# Substitutions in an antibody Fv directed at a Helcococcus kunzii adhesin domain-containing protein

The target was an adhesin domain-containing protein from Helcococcus kunzii.

Target sequence: MVTVKTLEELIKEISKENNTIEVAGSILIPQSLKLAKGVKISGSEDLGFLSFSEGGLVLNADNDVKNLMISATPSGRAIYLESSKKDLGTIKLENLTVTGQVQILTRRSNNKEN

Starting Fv, with heavy chain (HC) and light chain (LC) each numbered sequentially: VH: QVQLKQSDAELVKPGASVKISCKASGYTFTKYLIHWVKQKPEQGLDWIGYIVPKKDFVKYNEKFKDKVTLTADKSSSTASMHLNSLTSEDSAVYFCKREEGGIQYWGQGTTLTVSS VL: DILMTQSHKFMSTSVGDRVSITCKASQDVRKYVAWYQQKPGRSPKVLIYSASKRATGVPDRFTGSGSGTDFTLTISNVQSEDLTDYFCQQDTRYPLTFGVGTKLELK

Structure prediction before any mutation:
């Protein structure tokens, strides 16, 4: 598990597939960040905070996001998934405080076929 | 229900400092950001910044970062804005607001008049 | 910073008319524009969010349209209580920015 405290550290570590990341403190982020596949990201005991000036956190397959405060603009997408037809595995969102929208857009057939 | 009640109008002299408060009720204070907005007649609205009460974290509009200090007191569910070194350009109505899901809650506004 | 421009500070209309108030963003804000109504001495009231979605309790005569850089608030069948101030706001990116407003007046 890698602890990140700065934007530069965060960008580096979220690009590594299957990485486990702890956010310590508050990080200002100018635009959307996409998690690599399998990334697990969580806040520390004080709950890490990601503040987006534009955009938000973009999910990928098998992401686990928990114990975080995440803020976008009021109408912005604080957490979102740019869906495709590919298998996304399991995405977990737990104990999140979100300003903005959470938008998980998948194919409509997923709800019907289960 | 959700209410943001702001402190009374202030009349102050140039060079002074002032504190404008915004007391929240009807919801869990630490779960939502509080935004601050300045309104001058004929000049429209300026977004000042927001405070995250849970983290005591503040994001400022750069044009206000040397004028304004935002704070929050969790025990009284009160967000406050301190303005320093007042000039006539600071005369305005100041609003606090909270929003979620297309619903907005605004304080009633606090009129600040800086007069020599 | 994204500049929101309302080209008309004042617009004259009559009760029962249709009026359109415009707002132009200095860069692409997609559909992240809100429209507000403000009566004298009161807090702003959101009418439209996400360019075209009507806020709860807002009459059907208020409609919003546009995306990208050009946005319009249309008031059909203007009522006397509609003769007040209107302004746009983008929330695509911080700092949030507002138009200076357009005041609707009786012709």

All structures and binding effects described here were computed, not measured.

## Round 1: HC L33W + LC T92S

The starting Fv served as the template, the best design so far. HC L33, in CDR-H1, rested against target T99, and LC T92, in CDR-L3, against target E54. Replacing both greatly reduced predicted binding, and the template was kept.

The variant could not be placed reliably on the target. Tryptophan may have been too large for the space beside target T99, but its effect could not be separated from that of the serine.

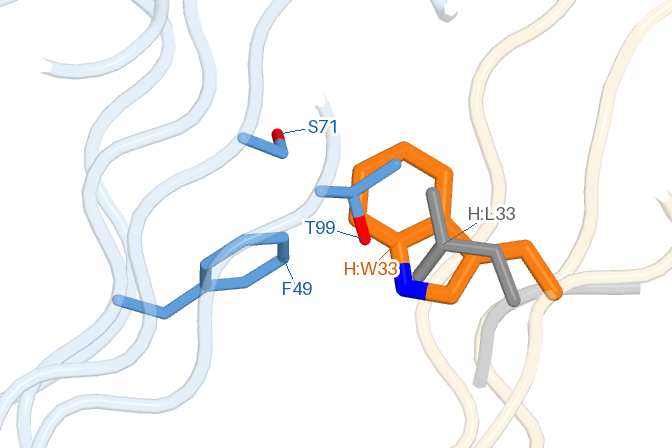
HC L33W with target F49, S71 and T99; in close-ups the old side chain is gray, the new one orange and target residues blue. These views use one predicted model apiece and draw its polar contacts as dashes; a bond that most other predictions lack is treated as absent in the text.

## Round 2: HC K55F + LC Y94W

HC K55, in CDR-H2, hydrogen-bonded to the backbone of target D46 and L47 and lay against F49. LC Y94, in CDR-L3, packed against target S53 and T73, shared a main-chain hydrogen bond with S53 and also bonded to the backbone of A72. The pair was predicted to impair binding and was dropped.

No dependable binding geometry emerged. Both substitutions put bulkier rings at sites of close backbone contact, and either could have disturbed the fit.

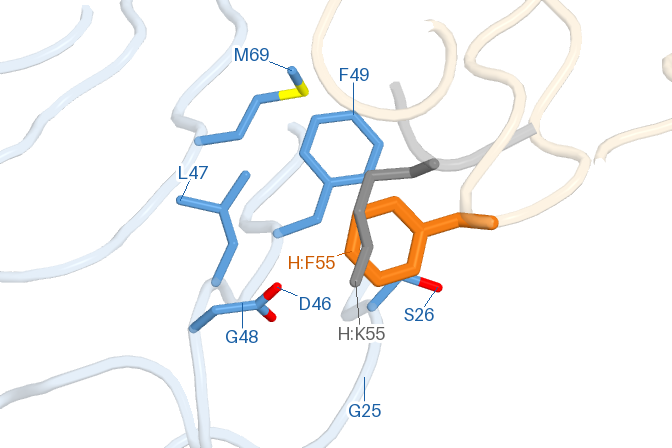
HC K55F with target G25, S26, D46, L47, G48, F49 and M69.

## Round 3: HC F57M

HC F57, in CDR-H2, lay across target strand residues S26, L28 and F49. With methionine in its place, predicted binding was sharply reduced, so phenylalanine stayed.

The variant's position on the target was uncertain. Because methionine is also hydrophobic, the loss suggested that this patch needed the broad, rigid face of a ring more than hydrophobicity alone.

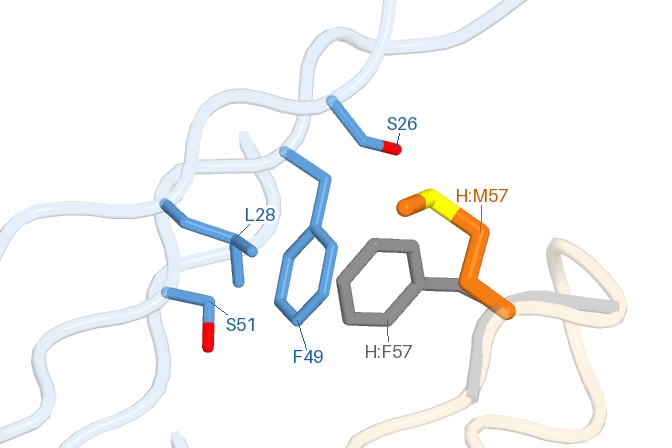
HC F57M, laid onto the template's pose, with target S26, L28, F49 and S51.

## Round 4: HC E99Y + LC T92G

HC E99, in CDR-H3, packed against target P74, while LC T92 contacted target E54. Together the substitutions improved predicted binding, and the variant became the template.

HC Y99 still met target P74, and LC G92 only grazed target S53, E54, G55 and T73. HC K54 lost its contact with target L47. An aromatic ring is generally a better partner for proline than a carboxylate, and glycine may have let CDR-L3 settle more easily. This round could not divide the credit.

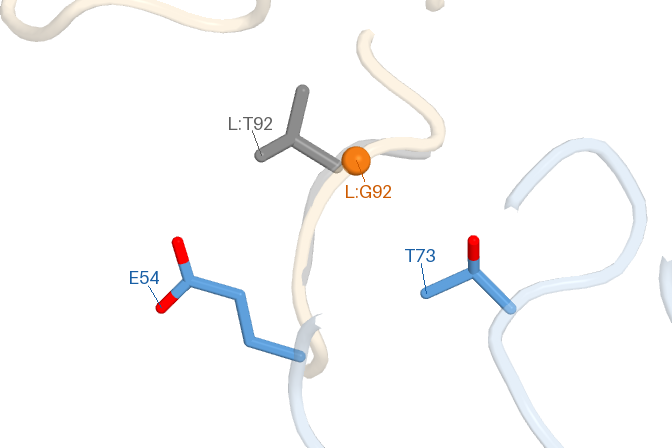
LC T92G with target E54 and T73.

## Round 5: LC Y94F

In the new template, LC Y94 retained its main-chain hydrogen bond with target S53 and its packing against S53 and T73. Removing its hydroxyl was predicted to impair binding, and the template stood.

Phenylalanine preserved those interactions and also touched target A72, so the contacts did not explain the loss. The hydroxyl may have suited these polar surroundings better than a bare ring did.

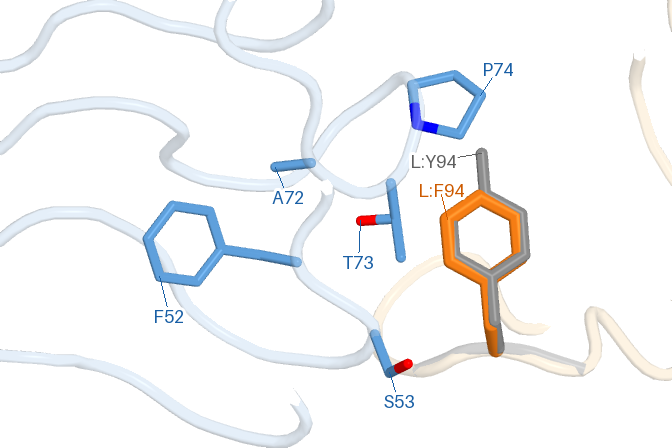
LC Y94F with target F52, S53, A72, T73 and P74.

## Round 6: LC R93Y + LC Y94R

LC R93 lay against target E54 and formed a salt bridge with it, next to the contacts of LC Y94 with target S53 and T73. Exchanging the two CDR-L3 side chains greatly reduced predicted binding, and the swap was discarded.

No convincing complex was obtained. The loop had the same composition as before, which implied that the charge and the ring each had to occupy a particular position.

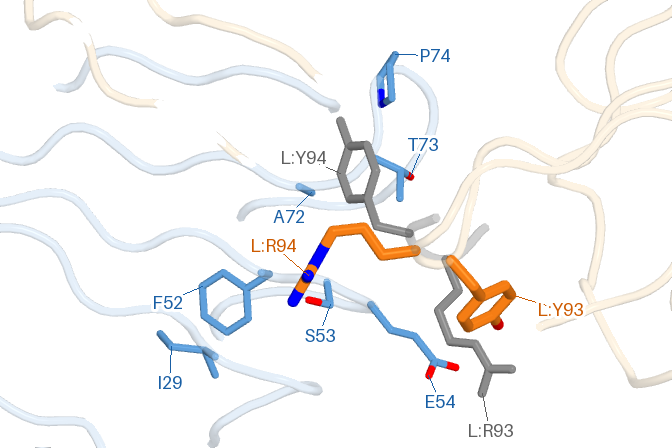
LC R93Y + LC Y94R, laid onto the template's pose, with target I29, F52, S53, E54, A72, T73 and P74.

## Round 7: HC V52I + HC Y99F

HC V52, in CDR-H2, contacted target F49 and M69, and HC Y99 contacted target P74. Predicted binding was reduced by these conservative substitutions, and neither was kept.

Both new residues touched the same partners as the old ones, leaving the cause unclear. The extra carbon of isoleucine may have crowded its site, or the tyrosine hydroxyl may have been useful.

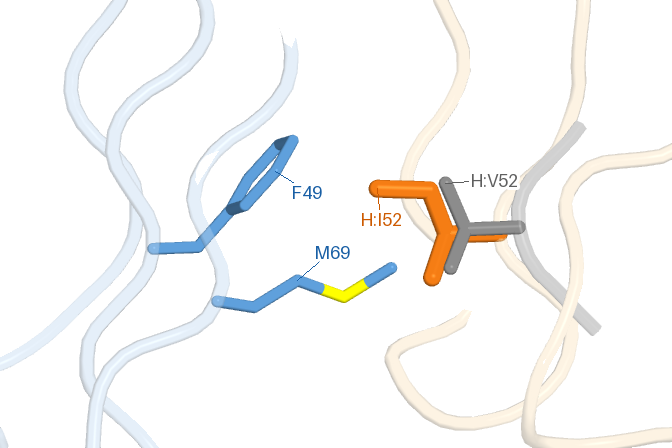
HC V52I with target F49 and M69.

## Round 8: HC L33E

HC L33 packed against target T99 and made no hydrogen bond to the target. Glutamate here was predicted to improve binding greatly and entered the template.

HC E33 kept the packing and added a hydrogen bond to target S71, while HC K59 gained one to target S51. Serine and threonine make this part of the target polar. A side chain of moderate size that could accept a hydrogen bond probably matched it better than leucine or tryptophan.

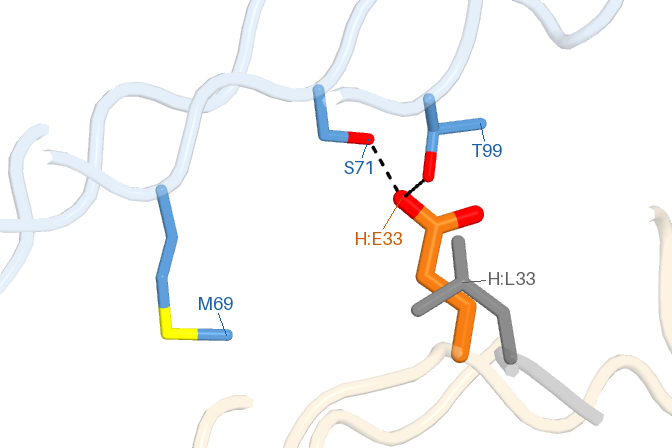
HC L33E with target M69, S71 and T99.

## Round 9: LC S50Q + LC Y94R

LC S50, in CDR-L2, only brushed target S75 and Q101, whereas LC Y94 sat against target S53 and T73. The combination strongly reduced predicted binding and was not retained.

The model gave no trustworthy pose. LC Y94R had also been present in round 6, making it the likelier cause, although glutamine could have contributed.

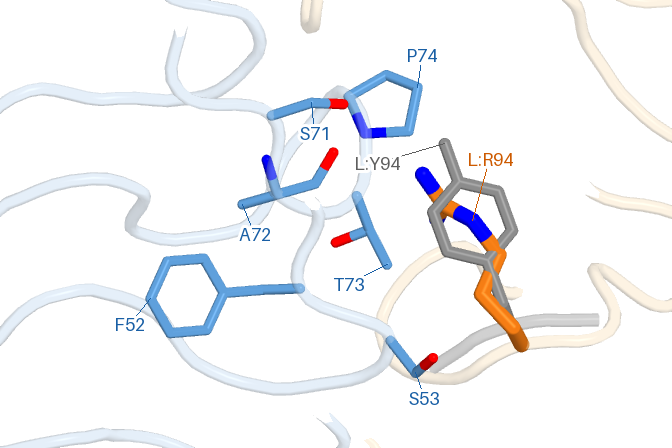
LC Y94R, laid onto the template's pose, with target F52, S53, S71, A72, T73 and P74.

## Round 10: LC G92T

LC G92 made only slight contact with target E54 and T73. Restoring the original threonine was predicted to impair binding, so glycine remained.

The Fv adopted a different pose, with LC T92 loosely near target T6, L7 and E8. This single reversal supported a role for glycine in the gain of round 4. Its value may have lain in backbone freedom or small size, though the changed pose made a local explanation uncertain.

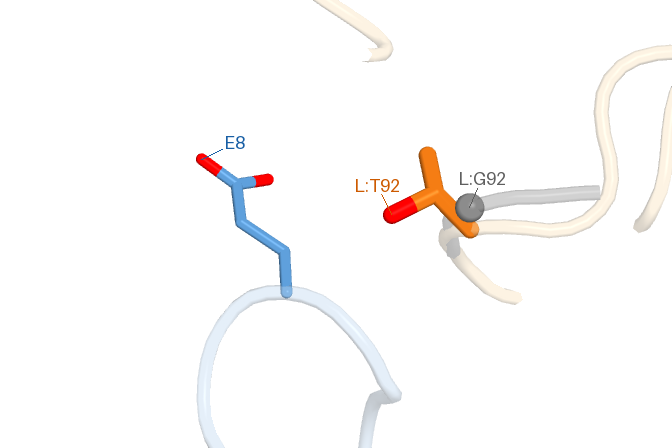
LC G92T, with the old binder laid onto the new pose, beside target E8.

## Round 11: HC Y32G + HC Y99P

HC Y32, in CDR-H1, packed against target T97, and HC Y99 against target P74. With both tyrosines replaced, predicted binding was essentially unchanged, and the template was kept.

HC G32 scarcely reached target T97 and T99, but HC P99 maintained contact with P74. New contacts joined HC K54 to target M69 and LC L96 to target T73, and LC Y32 hydrogen-bonded to target R77. These may have offset any losses. In this combination, at least, neither aromatic ring was indispensable.

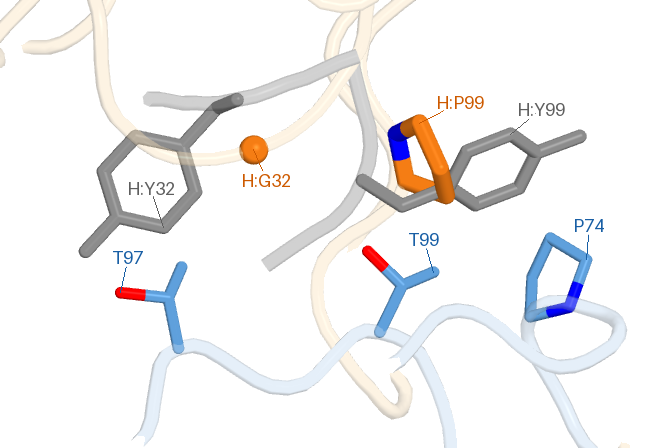
HC Y32G + HC Y99P with target P74, T97 and T99.

## Round 12: HC K55V + LC K31N

HC K55 hydrogen-bonded to the backbone of target D46 and L47 and packed against F49 and M69. LC K31, in CDR-L1, had no persistent target contact. Predicted binding was improved, and both substitutions passed into the template.

HC V55 gave up the hydrogen bonds and nestled against target L47 and F49, while LC N31 still made no stable contact. A compact hydrophobic residue plausibly suited that patch without the cost of partly burying a lysine. However, both substitutions removed positive charge, and neither was tested alone.

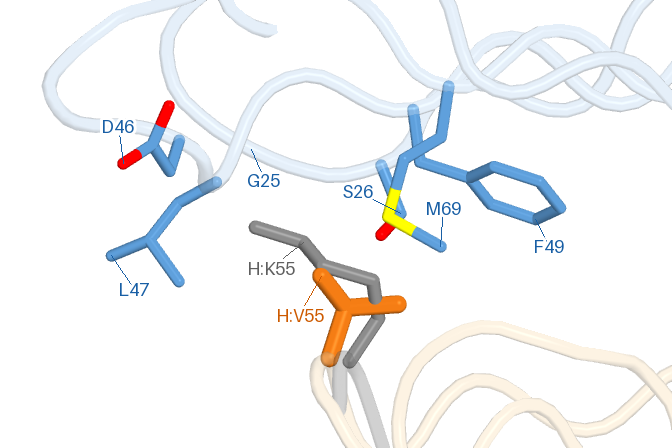
HC K55V with target G25, S26, D46, L47, F49 and M69.

## Round 13: HC Y99E + LC G92T

HC Y99 lay on target P74, and LC G92 lightly touched target S53, E54 and T73. Returning both to their starting identities reduced predicted binding, and the template stood.

HC E99 still reached target P74 and LC T92 made only glancing contacts, but LC L96 lost its packing against P74. The pair adopted in round 4 thus remained favorable in the newer background, perhaps by helping the CDR3 loops fit around that proline.

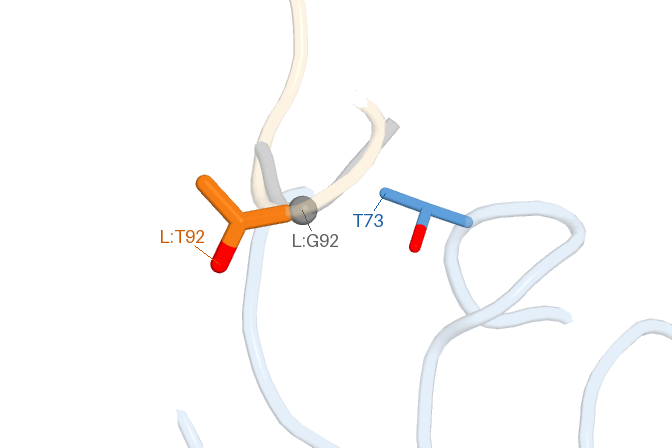
LC G92T with target T73.

## Round 14: HC F57I + LC Y32H

HC F57 covered target S26, F49 and S51, and LC Y32, in CDR-L1, rested on target S75 and G76. The substitutions were predicted to impair binding severely and were dropped.

HC I57 touched only target F49. LC H32 packed against and hydrogen-bonded to target S75 but no longer reached G76. Although HC V52 gained contact with target M69, HC Y32, K54 and V55 lost their packing against target T97, D46 and L47, respectively. As in round 3, removing the HC F57 ring was a likely cause, though histidine may have shared responsibility.

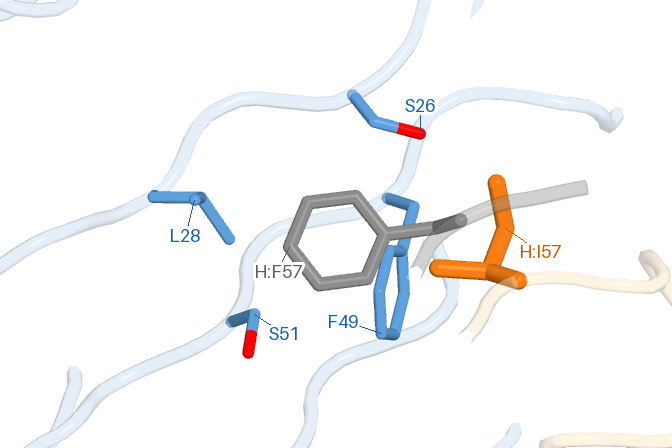
HC F57I with target S26, L28, F49 and S51.

## Round 15: LC R93Y + LC Y94F

LC R93 supplied the salt bridge to target E54, and LC Y94 the main-chain hydrogen bond with target S53. Changing both greatly reduced predicted binding, and the template was retained.

Both interactions disappeared. LC Y93 just reached target T73, and LC F94 packed against target S53, A72 and T73. LC D91 and G92 gained backbone hydrogen bonds to target S75 and T73, but HC V55, F57 and K59 each lost an interaction. LC Y94F alone had cost less in an earlier template, suggesting that removal of the arginine added to the damage.

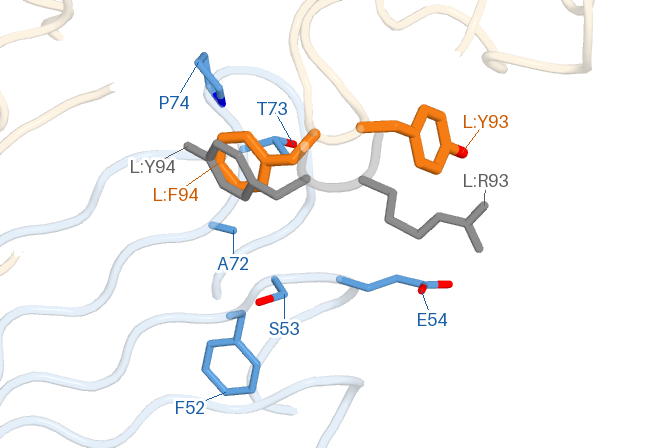
LC R93Y + LC Y94F with target F52, S53, E54, A72, T73 and P74.

## Round 16: HC E33K + LC Y94K

HC E33 hydrogen-bonded to target S71 and packed against T99, while LC Y94 contacted target S53 and T73. With lysine at both positions, predicted binding was much reduced, and the variant was set aside.

Its binding mode could not be determined with confidence. Lysine offers neither the hydrogen-bond acceptors of glutamate nor the flat face of tyrosine, so either substitution could have accounted for the loss.

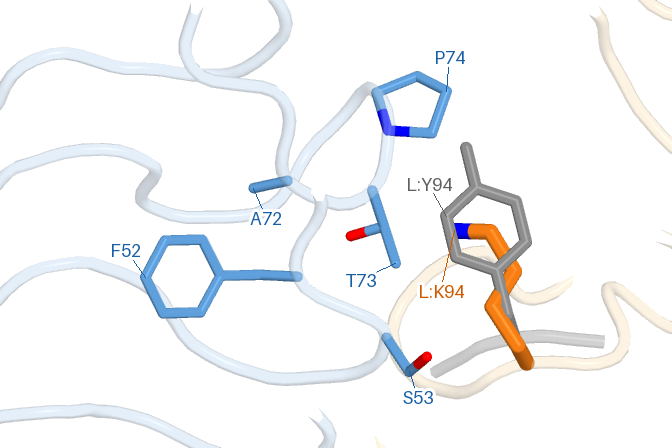
LC Y94K, laid onto the template's pose, with target F52, S53, A72, T73 and P74.

## Round 17: HC K31R

HC K31, in CDR-H1, made marginal contact with target M69 and T97. Arginine left predicted binding about the same and was not carried forward.

HC R31 formed a salt bridge with target D46, hydrogen-bonded to T97 and packed against M69 and T97. HC V55 also gained contact with M69. The richer contacts did not explain the neutral result; the cost of immobilizing and desolvating a long, charged side chain may have cancelled their benefit.

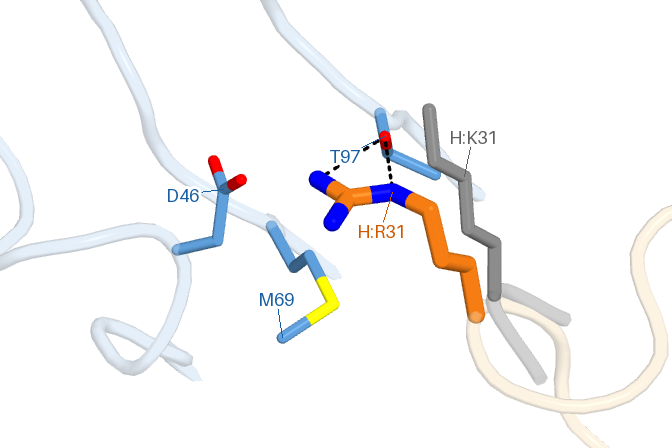
HC K31R with target D46, M69 and T97.

## Round 18: HC K31R + HC F57E

HC K31 again lay loosely beside target M69 and T97, and HC F57 packed against target S26, F49 and S51. This pair was predicted to impair binding greatly, and the template was kept.

HC R31 hydrogen-bonded to target T97 but formed no salt bridge. HC E57 hydrogen-bonded to target S26 and touched S26 and F49, while HC K54 lost contact with target D46 and HC K59 its bond to target S51. Since arginine alone had been neutral, glutamate was the probable cause. Its hydrogen bond apparently could not repay the loss of a ring and the placement of a charge beside target F49.

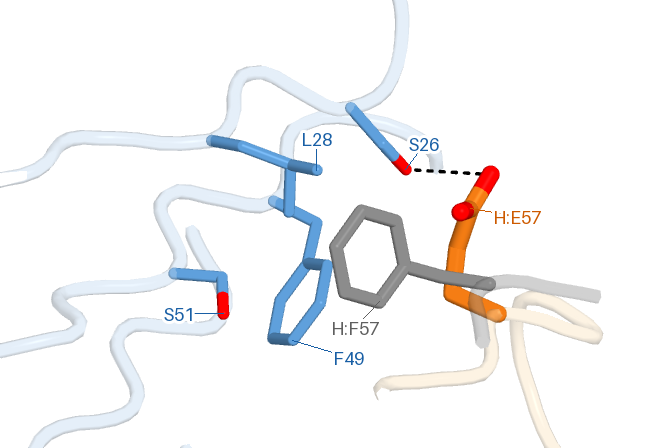
HC F57E with target S26, L28, F49 and S51.

## The final design and the target's preferences

The best design was the template established in round 12, carrying HC L33E + K55V + E99Y and LC K31N + T92G. Its interface was modelled with confidence, and its predicted binding was greatly improved over the starting Fv.

Final sequence: VH: QVQLKQSDAELVKPGASVKISCKASGYTFTKYEIHWVKQKPEQGLDWIGYIVPKVDFVKYNEKFKDKVTLTADKSSSTASMHLNSLTSEDSAVYFCKRYEGGIQYWGQGTTLTVSS VL: DILMTQSHKFMSTSVGDRVSITCKASQDVRNYVAWYQQKPGRSPKVLIYSASKRATGVPDRFTGSGSGTDFTLTISNVQSEDLTDYFCQQDGRYPLTFGVGTKLELK

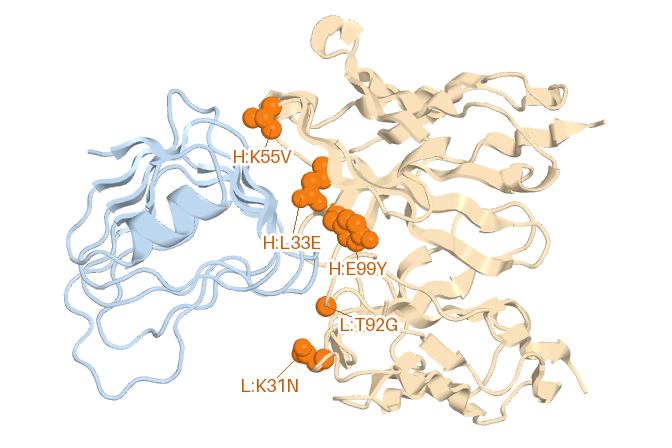
The final complex, with the target pale blue, the binder pale orange and side chains that differ from the start as orange spheres.

On the strand surface around target F49, the predictions favored an aromatic ring at HC F57, accompanied by the compact HC V52 and V55. Beside target S71 and T99 they favored the hydrogen-bond acceptor HC E33, the largest gain from a single substitution. HC Y50 and K59 supplied hydrogen bonds to target S51, and K59 also to S53, although neither was varied.

At the target's loops, the predictions favored positively charged LC R93 opposite E54, LC Y94 against S53 and T73, and glycine at LC position 92. Target P74 was met by HC Y99 and LC L96, with proline tolerated at HC position 99 in one combination. LC D91, also never varied, hydrogen-bonded to target T73 and S75.

The predictions argued against replacing HC F57 or LC Y94, even conservatively, and against threonine at LC position 92. Variants that removed LC R93 or put tryptophan or lysine at HC position 33 also fared poorly, though always alongside another substitution. Added contacts at HC position 31 brought no predicted gain.